Client: The target is the MoaD protein from Pedobacter: MKVEILLFGRLTEILGSTHLLLEGLADTNAVCCHLEEQFPDLKQVKYKVAVDQLIIHGNKRLTDGMTVALMPPFSGG
The starting nanobody is: QLQLVESGGGLVQAGGSMRLSCAASRNLDILMVGWHRQAPGKQRELVAKIVLGRPSYADSVKGRFTISRDNTKNTVYLQMNSLKVEDTAVYYCAALFEGYGQPYWGQGTQVTVSS

Backbone model:
Amino acid sequence: MKVEILLFGRLTEILGSTHLLLEGLADTNAVCCHLEEQFPDLKQVKYKVAVDQLIIHGNKRLTDGMTVALMPPFSGG
Amino acid sequence: QLQLVESGGGLVQAGGSMRLSCAASRNLDILMVGWHRQAPGKQRELVAKIVLGRPSYADSVKGRFTISRDNTKNTVYLQMNSLKVEDTAVYYCAALFEGYGQPYWGQGTQVTVSS
């Protein structure tokens, strides 16, 4: 099972990429935990998660081909 | 003032075809665009998307709908063939642009499929 991760704002600087392809992660909490373990500075940023362009507020189970976006707080402009 | 404007909706008989358009008001790089729909009394659902140039479709529309993009006109299309009454919904386009950290949505266009 593969999911595409889109990264925005300062998250691209922390992770060194605008997008990633991840495998074997069952839900959005697993995605966030995986990335925060690999990139500890990510823990210092408050961000929202969207799945297929819909903002989520809890843990969402992922299926193959879903797109997850990590979006830092919108600060205008 | 970035805007997405849908057009092309209307009334069509079952088995017919219709093409929706979604025009962006700026010439920006689009990372992801999608068409969603919301039928009366139901939740909004994604029917088609392009992510990093790769299209994909919900099972309910696969083989009948085609999403495409014309970069010269900042326009995304949804070609809908073999329409069914259950395809009746308001259709919304949504996009994620490079450098912008939020989804942008159009106001929607009504598609009504009559038997």

Consultant: All structures and binding effects here are predictions from modelled interfaces, not measurements.

Client: Numbering sequentially along each chain, might the nanobody variant L31W/L52Y/F97W be expected to bind more poorly?

Consultant: Yes, poorer binding is expected. The larger rings find no new partners: binder position 31 still rests against target Phe8, 52 still covers target Leu6 and His19, and 97 still only grazes Phe8. These contacts don't explain the loss.

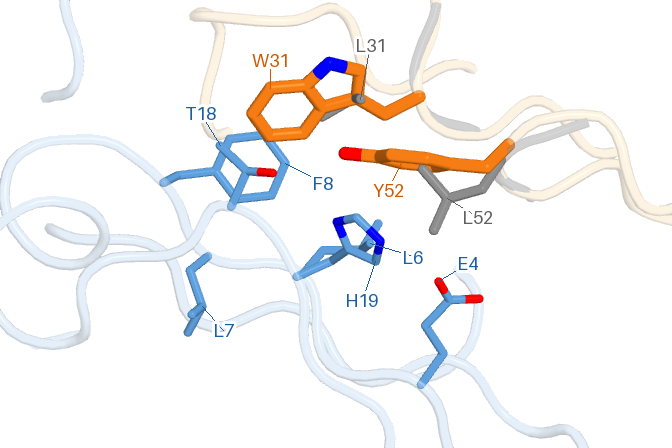
L52Y and L31W, with old side chains gray and new ones orange, beside target Glu4, Leu6, Leu7, Phe8, Thr18 and His19 in blue. Here and below, any dashes link polar atoms that lie close in one sampled model; the text follows the consensus of the predictions, so the two can differ.

Client: What's the predicted binding outcome of E98K/Y100E?

Consultant: No meaningful shift. Neither original CDR3 residue holds a steady contact, while the new Lys98 just brushes target Thr18 and Glu100 target Phe8. They probably sit too far out for their charges to matter.

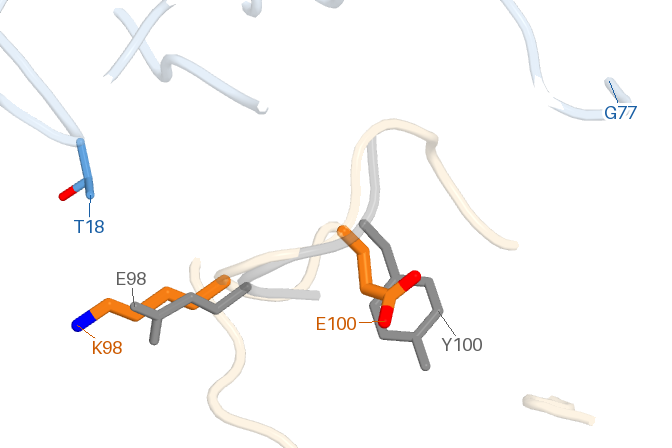
Y100E and E98K with target Thr18 and Gly77.

Client: Would L31I/G34F bind less well than the baseline?

Consultant: Yes, far less well in the prediction, with no reliable placement on the target. In the baseline's CDR1, Leu31 meets target Phe8 and Gly34 skims target Gln53. A ring may not fit where glycine sat, though the mutations aren't separated here.

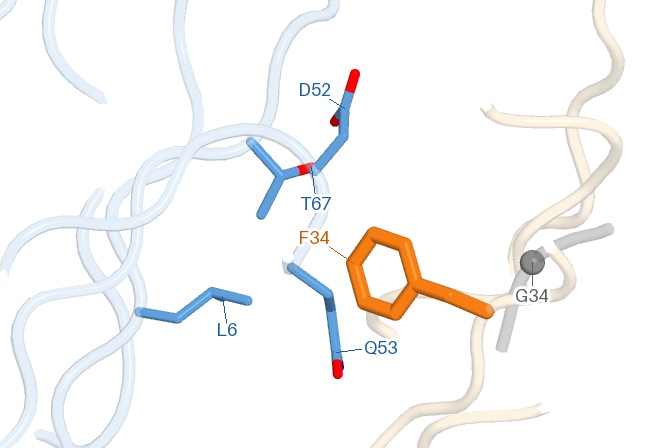
G34F with target Leu6, Asp52, Gln53 and Thr67.

Client: Up, down, or flat: predicted binding after Y100L?

Consultant: Flat. Binder Tyr100 has no lasting partner and leucine only grazes target Phe8, presumably burying too little surface to help.

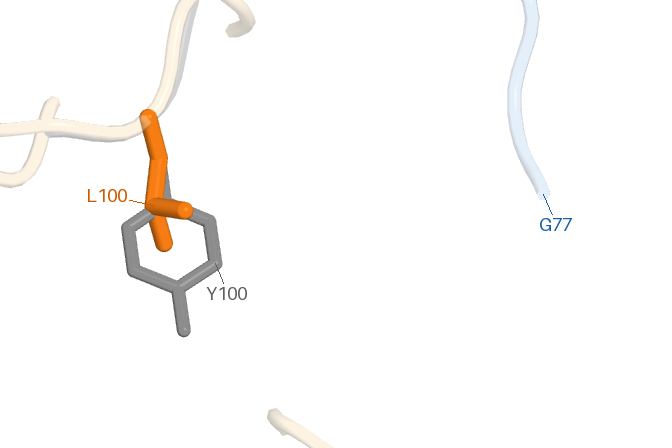
Y100L with target Gly77.

Client: Is M32N/Y100E/P103F an improvement over the baseline?

Consultant: No, it's a large predicted step backward, without a trustworthy bound structure. Binder Met32 normally nestles among target Leu6, Asp52, Gln53 and Thr67, and Pro103 lies against target Met71. Short, polar asparagine may fill the first site badly, or phenylalanine may crowd the second.

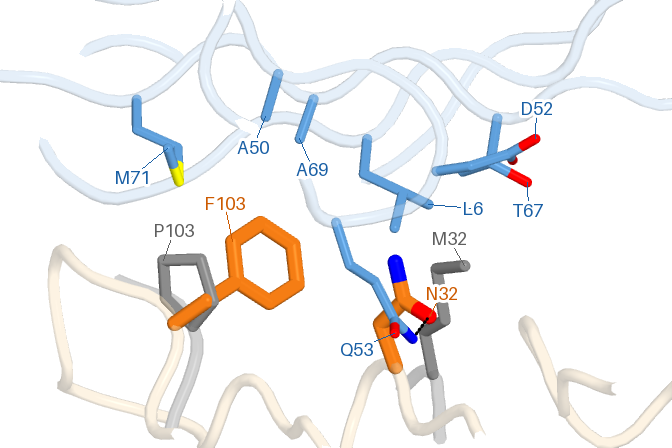
M32N and P103F with target Leu6, Asp52, Gln53, Thr67 and Met71.

Client: Might L96S be expected to bind more poorly?

Consultant: No; it is predicted to bind better and becomes the baseline. Leu96 in CDR3 leans on target Phe8 and Gln53. Serine keeps the Phe8 contact and hydrogen-bonds to Gln53, while binder Glu98 settles against target Thr18. Giving the glutamine a polar partner plausibly helps in this version of the loop.

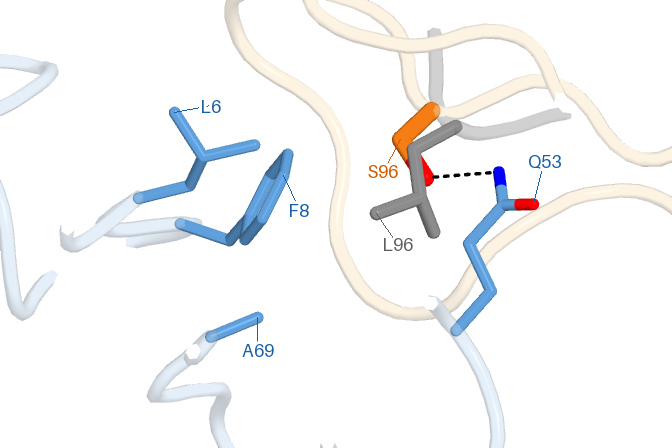
L96S with target Leu6, Phe8, Gln53 and Ala69.

Client: What's the binding outcome of K49Q/Q102Y?

Consultant: A large predicted reduction, and the complex cannot be modelled with confidence. Framework Lys49 forms a salt bridge with target Asp52 and hydrogen bonds to target Thr67 and the Gly65 backbone. Neutral glutamine cannot supply that charge, a likely cost, but replacing binder Gln102, which lies against target Met71, may also contribute.

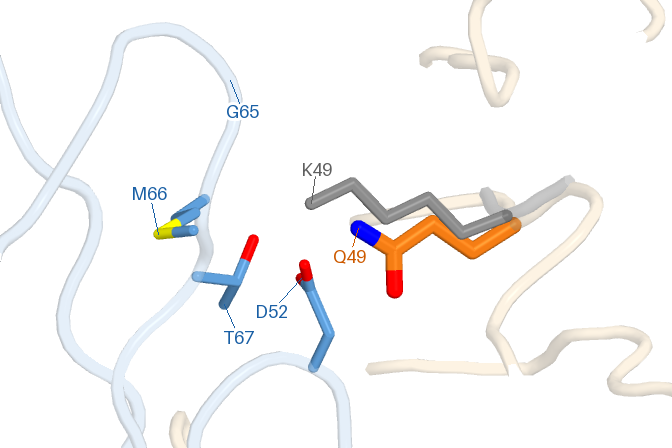
K49Q, laid onto the earlier design's pose, with target Asp52, Gly65, Met66 and Thr67.

Client: Would L31Y/M32H/A94L bind less well than the baseline?

Consultant: Yes, it is predicted to bind much less well, and no dependable arrangement emerges. Beforehand, binder Leu31 touches target Phe8, Met32 fills its site beside target Leu6, and Ala94's backbone hydrogen-bonds to target Gln53. Bulkier or more polar replacements could disturb any of these.

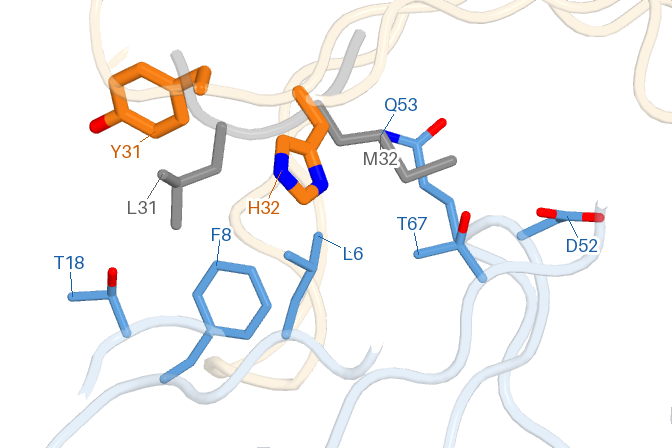
M32H and L31Y, laid onto the earlier design's pose, with target Leu6, Phe8, Thr18, Asp52, Gln53 and Thr67.

Client: Up, down, or flat: predicted binding after L31W/G101L?

Consultant: Sharply down. Trp31 keeps target Phe8 and reaches target Thr18, which binder Glu98 lets go. Gly101 grazes Phe8, and leucine adds only glancing touches on target Gly9, Met71 and Pro72. The added bulk seems to bring reach without a snug fit.

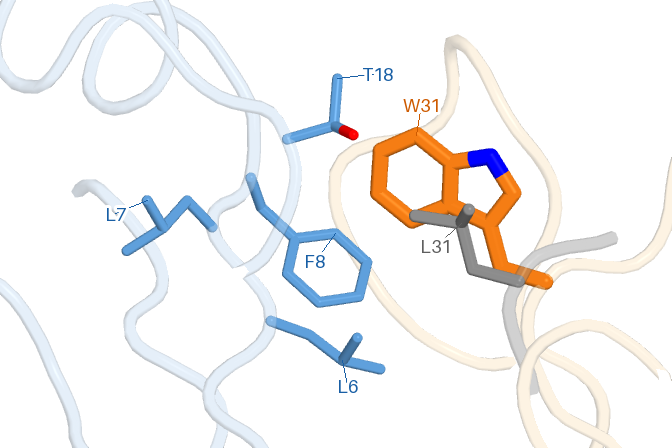
L31W with target Leu6, Leu7, Phe8 and Thr18.

Client: Is V33H/G101F/P103V an improvement for binding?

Consultant: No, it's a predicted step backward. Binder position 33 still skims target Gln53. Phe101 trades a faint touch on target Phe8 for packing against target Gly9 and Pro72, and Val103 adds target Met71 to the Gln53 contact proline has in this baseline. Packing increases, so the contacts leave the decline unexplained.

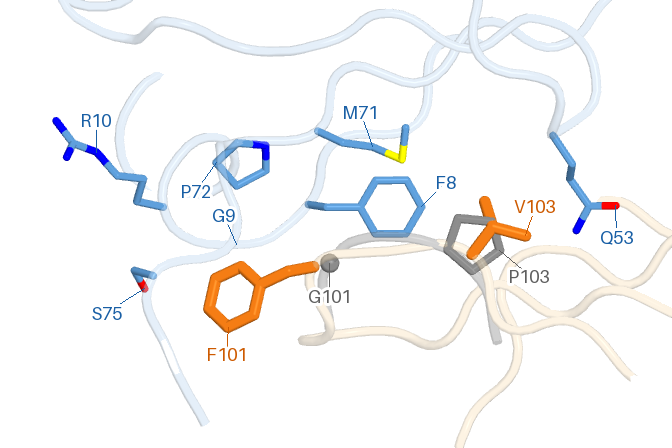
G101F and P103V with target Phe8, Gly9, Gln53, Met71 and Pro72.

Client: Might L31I/G101A/P103I be expected to bind more poorly?

Consultant: No; better binding is expected, and all three mutations carry forward. Position 31 shifts from target Phe8 to Leu6, Ala101 rests on target Pro72 where glycine only grazed Phe8, and Ile103 adds target Met71 to Gln53. The binder loses Ser96's hydrogen bond and Glu98's contact with target Thr18. Compact aliphatic groups on nonpolar surface apparently outweigh that, though no single mutation can be credited. Ile31's presence here also casts suspicion on Phe34 in the earlier pairing.

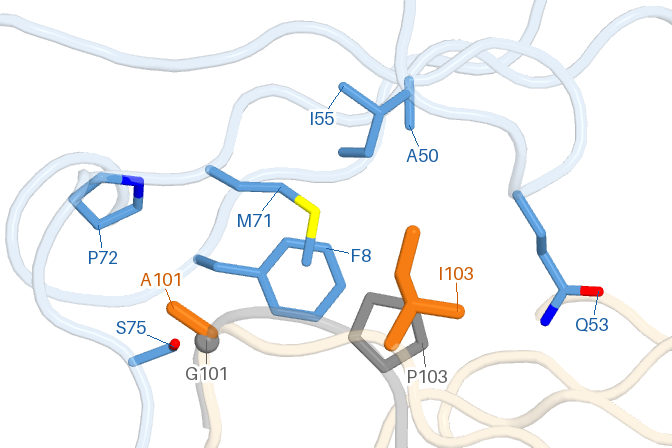
P103I and G101A with target Phe8, Gln53, Ile55, Met71 and Pro72.

Client: What's the binding outcome of S96L/G99D?

Consultant: A predicted improvement, and the new baseline. Restored Leu96 contacts target Phe8 as serine did, and Asp99, like glycine, has no steady partner. Nearby, binder Ala101 gains target Phe8 and Met71, and Ile103 gains target Ile55. With serine's hydrogen bond already gone, leucine may cost little, and either mutation could help CDR3 sit closer.

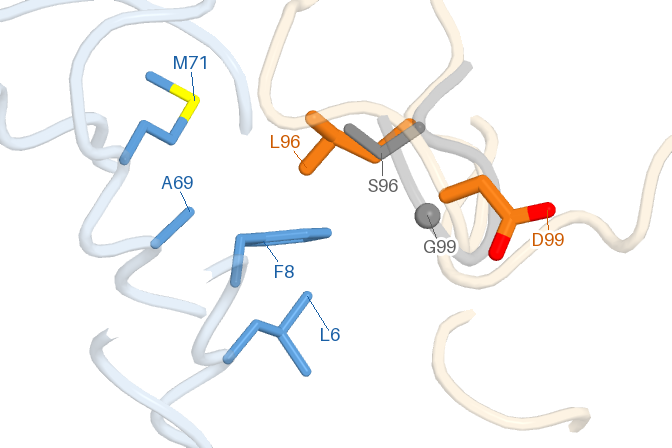
S96L and G99D with target Leu6, Phe8, Ala69 and Met71.

Client: Would Y100D bind less well than the baseline?

Consultant: No, about as well by prediction, so tyrosine stays. It brushes target Phe8, and aspartate brushes target Phe8 and Phe74. Again this position looks peripheral.

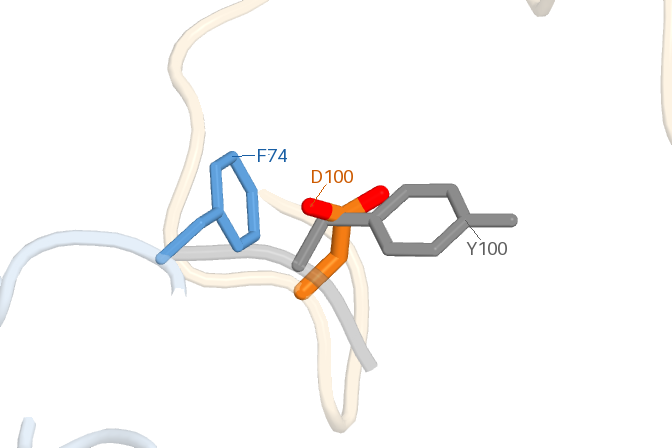
Y100D with target Phe74.

Client: Up, down, or flat: predicted binding after K49Y/Y100E/I103L?

Consultant: Far down, with no credible docked structure. Tyrosine cannot reproduce Lys49's salt bridge to target Asp52, making it the main suspect, especially as position 100 has been tolerant. Leucine might also fit target Gln53, Ile55 and Met71 less well than Ile103 does.

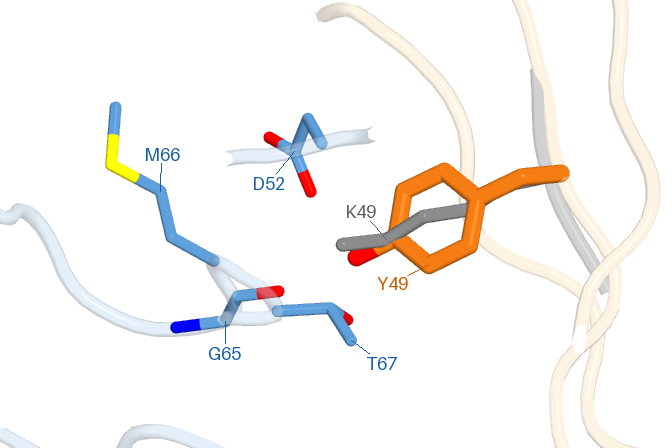
K49Y, laid onto the earlier design's pose, with target Asp52, Gly65, Met66 and Thr67.

Client: Is M32L an improvement over the baseline?

Consultant: No, predicted binding takes a step backward. Leucine keeps target Leu6, Gln53 and Thr67 and adds a backbone hydrogen bond to Gln53, but loses target Asp52, while binder Val51 comes off Thr67. Methionine's longer, unbranched chain probably spans this site better.

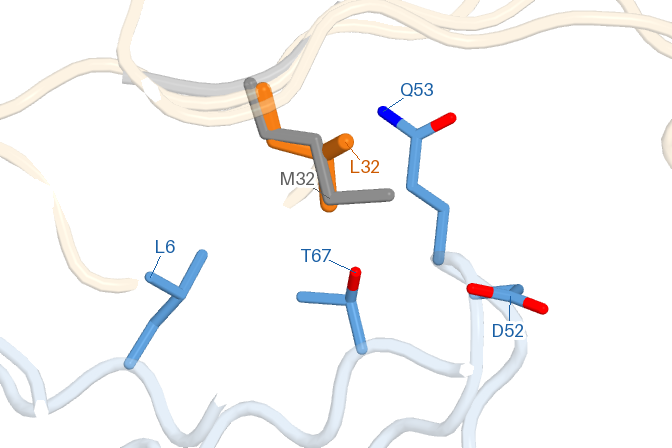
M32L with target Leu6, Asp52, Gln53 and Thr67.

Client: Might A101T be expected to bind more poorly?

Consultant: Yes, poorer binding is expected. Ala101 sits closely against target Phe8, Met71 and Pro72, whereas threonine only skims target Met71, Pro72 and Ser75. Binder Leu52 also loses target Glu4. A branched, polar side chain seems ill suited to this small nonpolar niche.

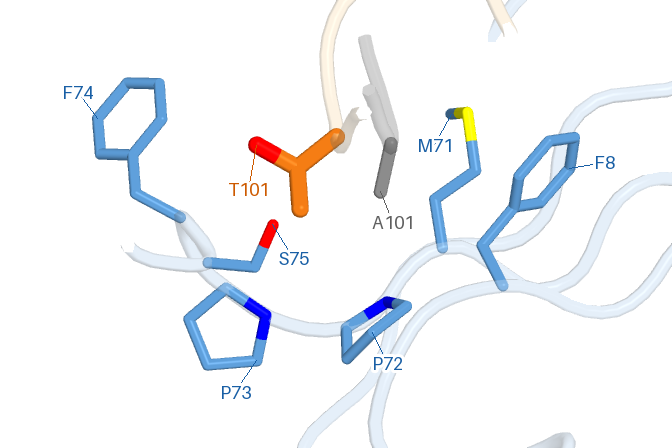
A101T with target Phe8, Met71, Pro72 and Ser75.

Client: What's the binding outcome of I31L/I103F?

Consultant: A large predicted reduction. Position 31 moves from target Leu6 back to Phe8. Phe103 keeps target Gln53 and Met71 but exchanges Ile55 for Ala50. The rigid ring may seat the loop badly, though this candidate alone cannot assign blame.

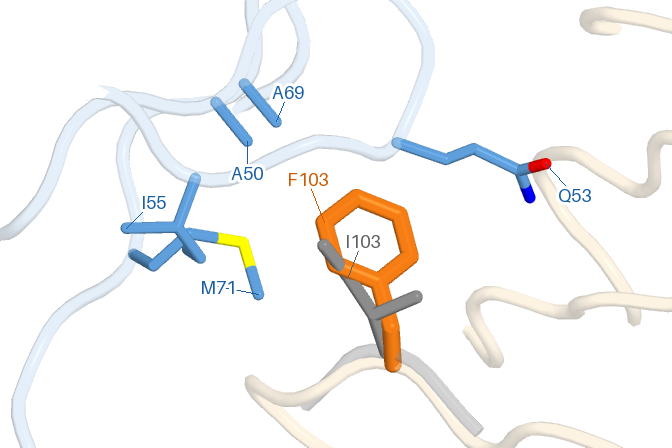
I103F with target Ala50, Gln53, Ile55, Ala69 and Met71.

Client: Would A101G/I103F bind less well than the baseline?

Consultant: Yes, far less well, as modelled. Without its methyl group, position 101 loses target Pro72 and only grazes target Phe8 and Met71. Phe103 again swaps target Ile55 for Ala50, and is the mutation shared with the previous candidate.

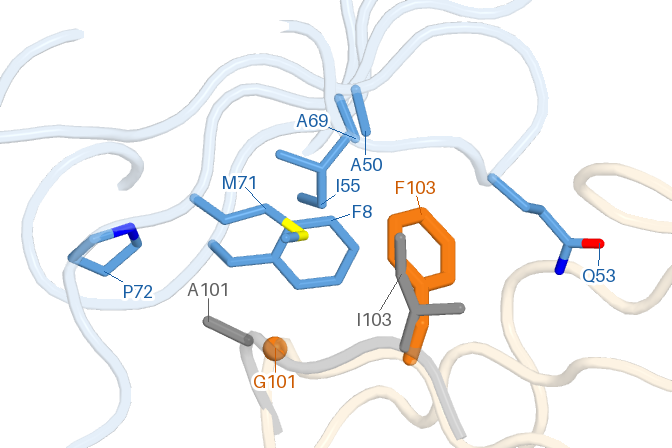
I103F and A101G with target Phe8, Ala50, Gln53, Ile55, Met71 and Pro72.

Client: Up, down, or flat: predicted binding after I31L/E98K/A101G?

Consultant: Flat, so the baseline stands. Leu31 takes target Phe8 in place of Leu6, position 98 remains unengaged, and Gly101 loosens alanine's contacts with target Phe8, Met71 and Pro72. Since both reversions are tolerated here, Phe103 is the likeliest cause of the two preceding drops.

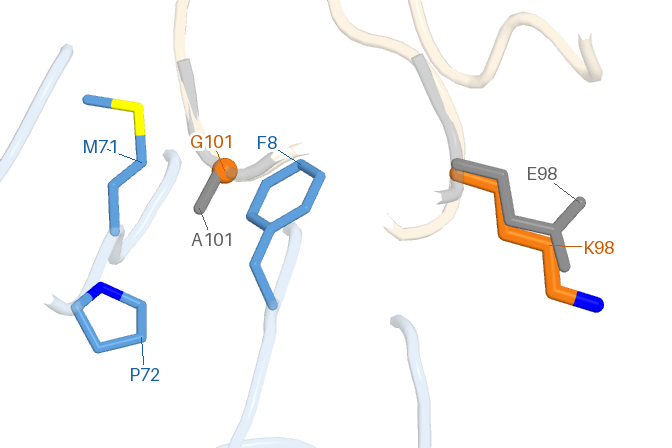
A101G and E98K with target Phe8, Met71 and Pro72.

Client: Which design comes out best overall?

Consultant: The one carrying L31I/G99D/G101A/P103I, with position 96 back at leucine. It has a confidently modelled interface and is predicted to bind far better than the start: QLQLVESGGGLVQAGGSMRLSCAASRNLDIIMVGWHRQAPGKQRELVAKIVLGRPSYADSVKGRFTISRDNTKNTVYLQMNSLKVEDTAVYYCAALFEDYAQIYWGQGTQVTVSS

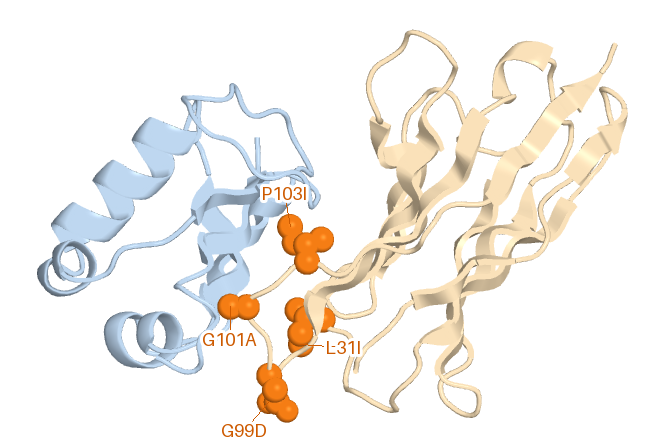
The final complex, with the target pale blue, the binder pale orange and side chains that differ from the start as orange spheres.

Client: What does this target want from a binder?

Consultant: The predictions favor polar anchors combined with compact nonpolar packing. Binder Lys49 supplies a positive charge for target Asp52, as Arg54 does for target Glu4. Target Gln53 takes hydrogen bonds from binder His36 and the backbones of Gly34 and Ala94. Flexible Met32 spans target Leu6, Asp52, Gln53 and Thr67, while binder Leu52 and Trp105 cover target Leu6 and Leu54 respectively.

Around target Leu6, Phe8, Ile55, Met71 and Pro72, they favor modest aliphatic side chains on the binder: isoleucine or leucine at 31, alanine or perhaps glycine at 101, and isoleucine at 103. Whether serine or leucine suits 96 may depend on the surrounding loop, and 98 and 100 tolerate change without benefit.

They argue against replacing Lys49 or Met32, exceeding alanine's size at 101, or placing aromatic rings at 31, 34 or 103, although much of that evidence comes from combined mutations.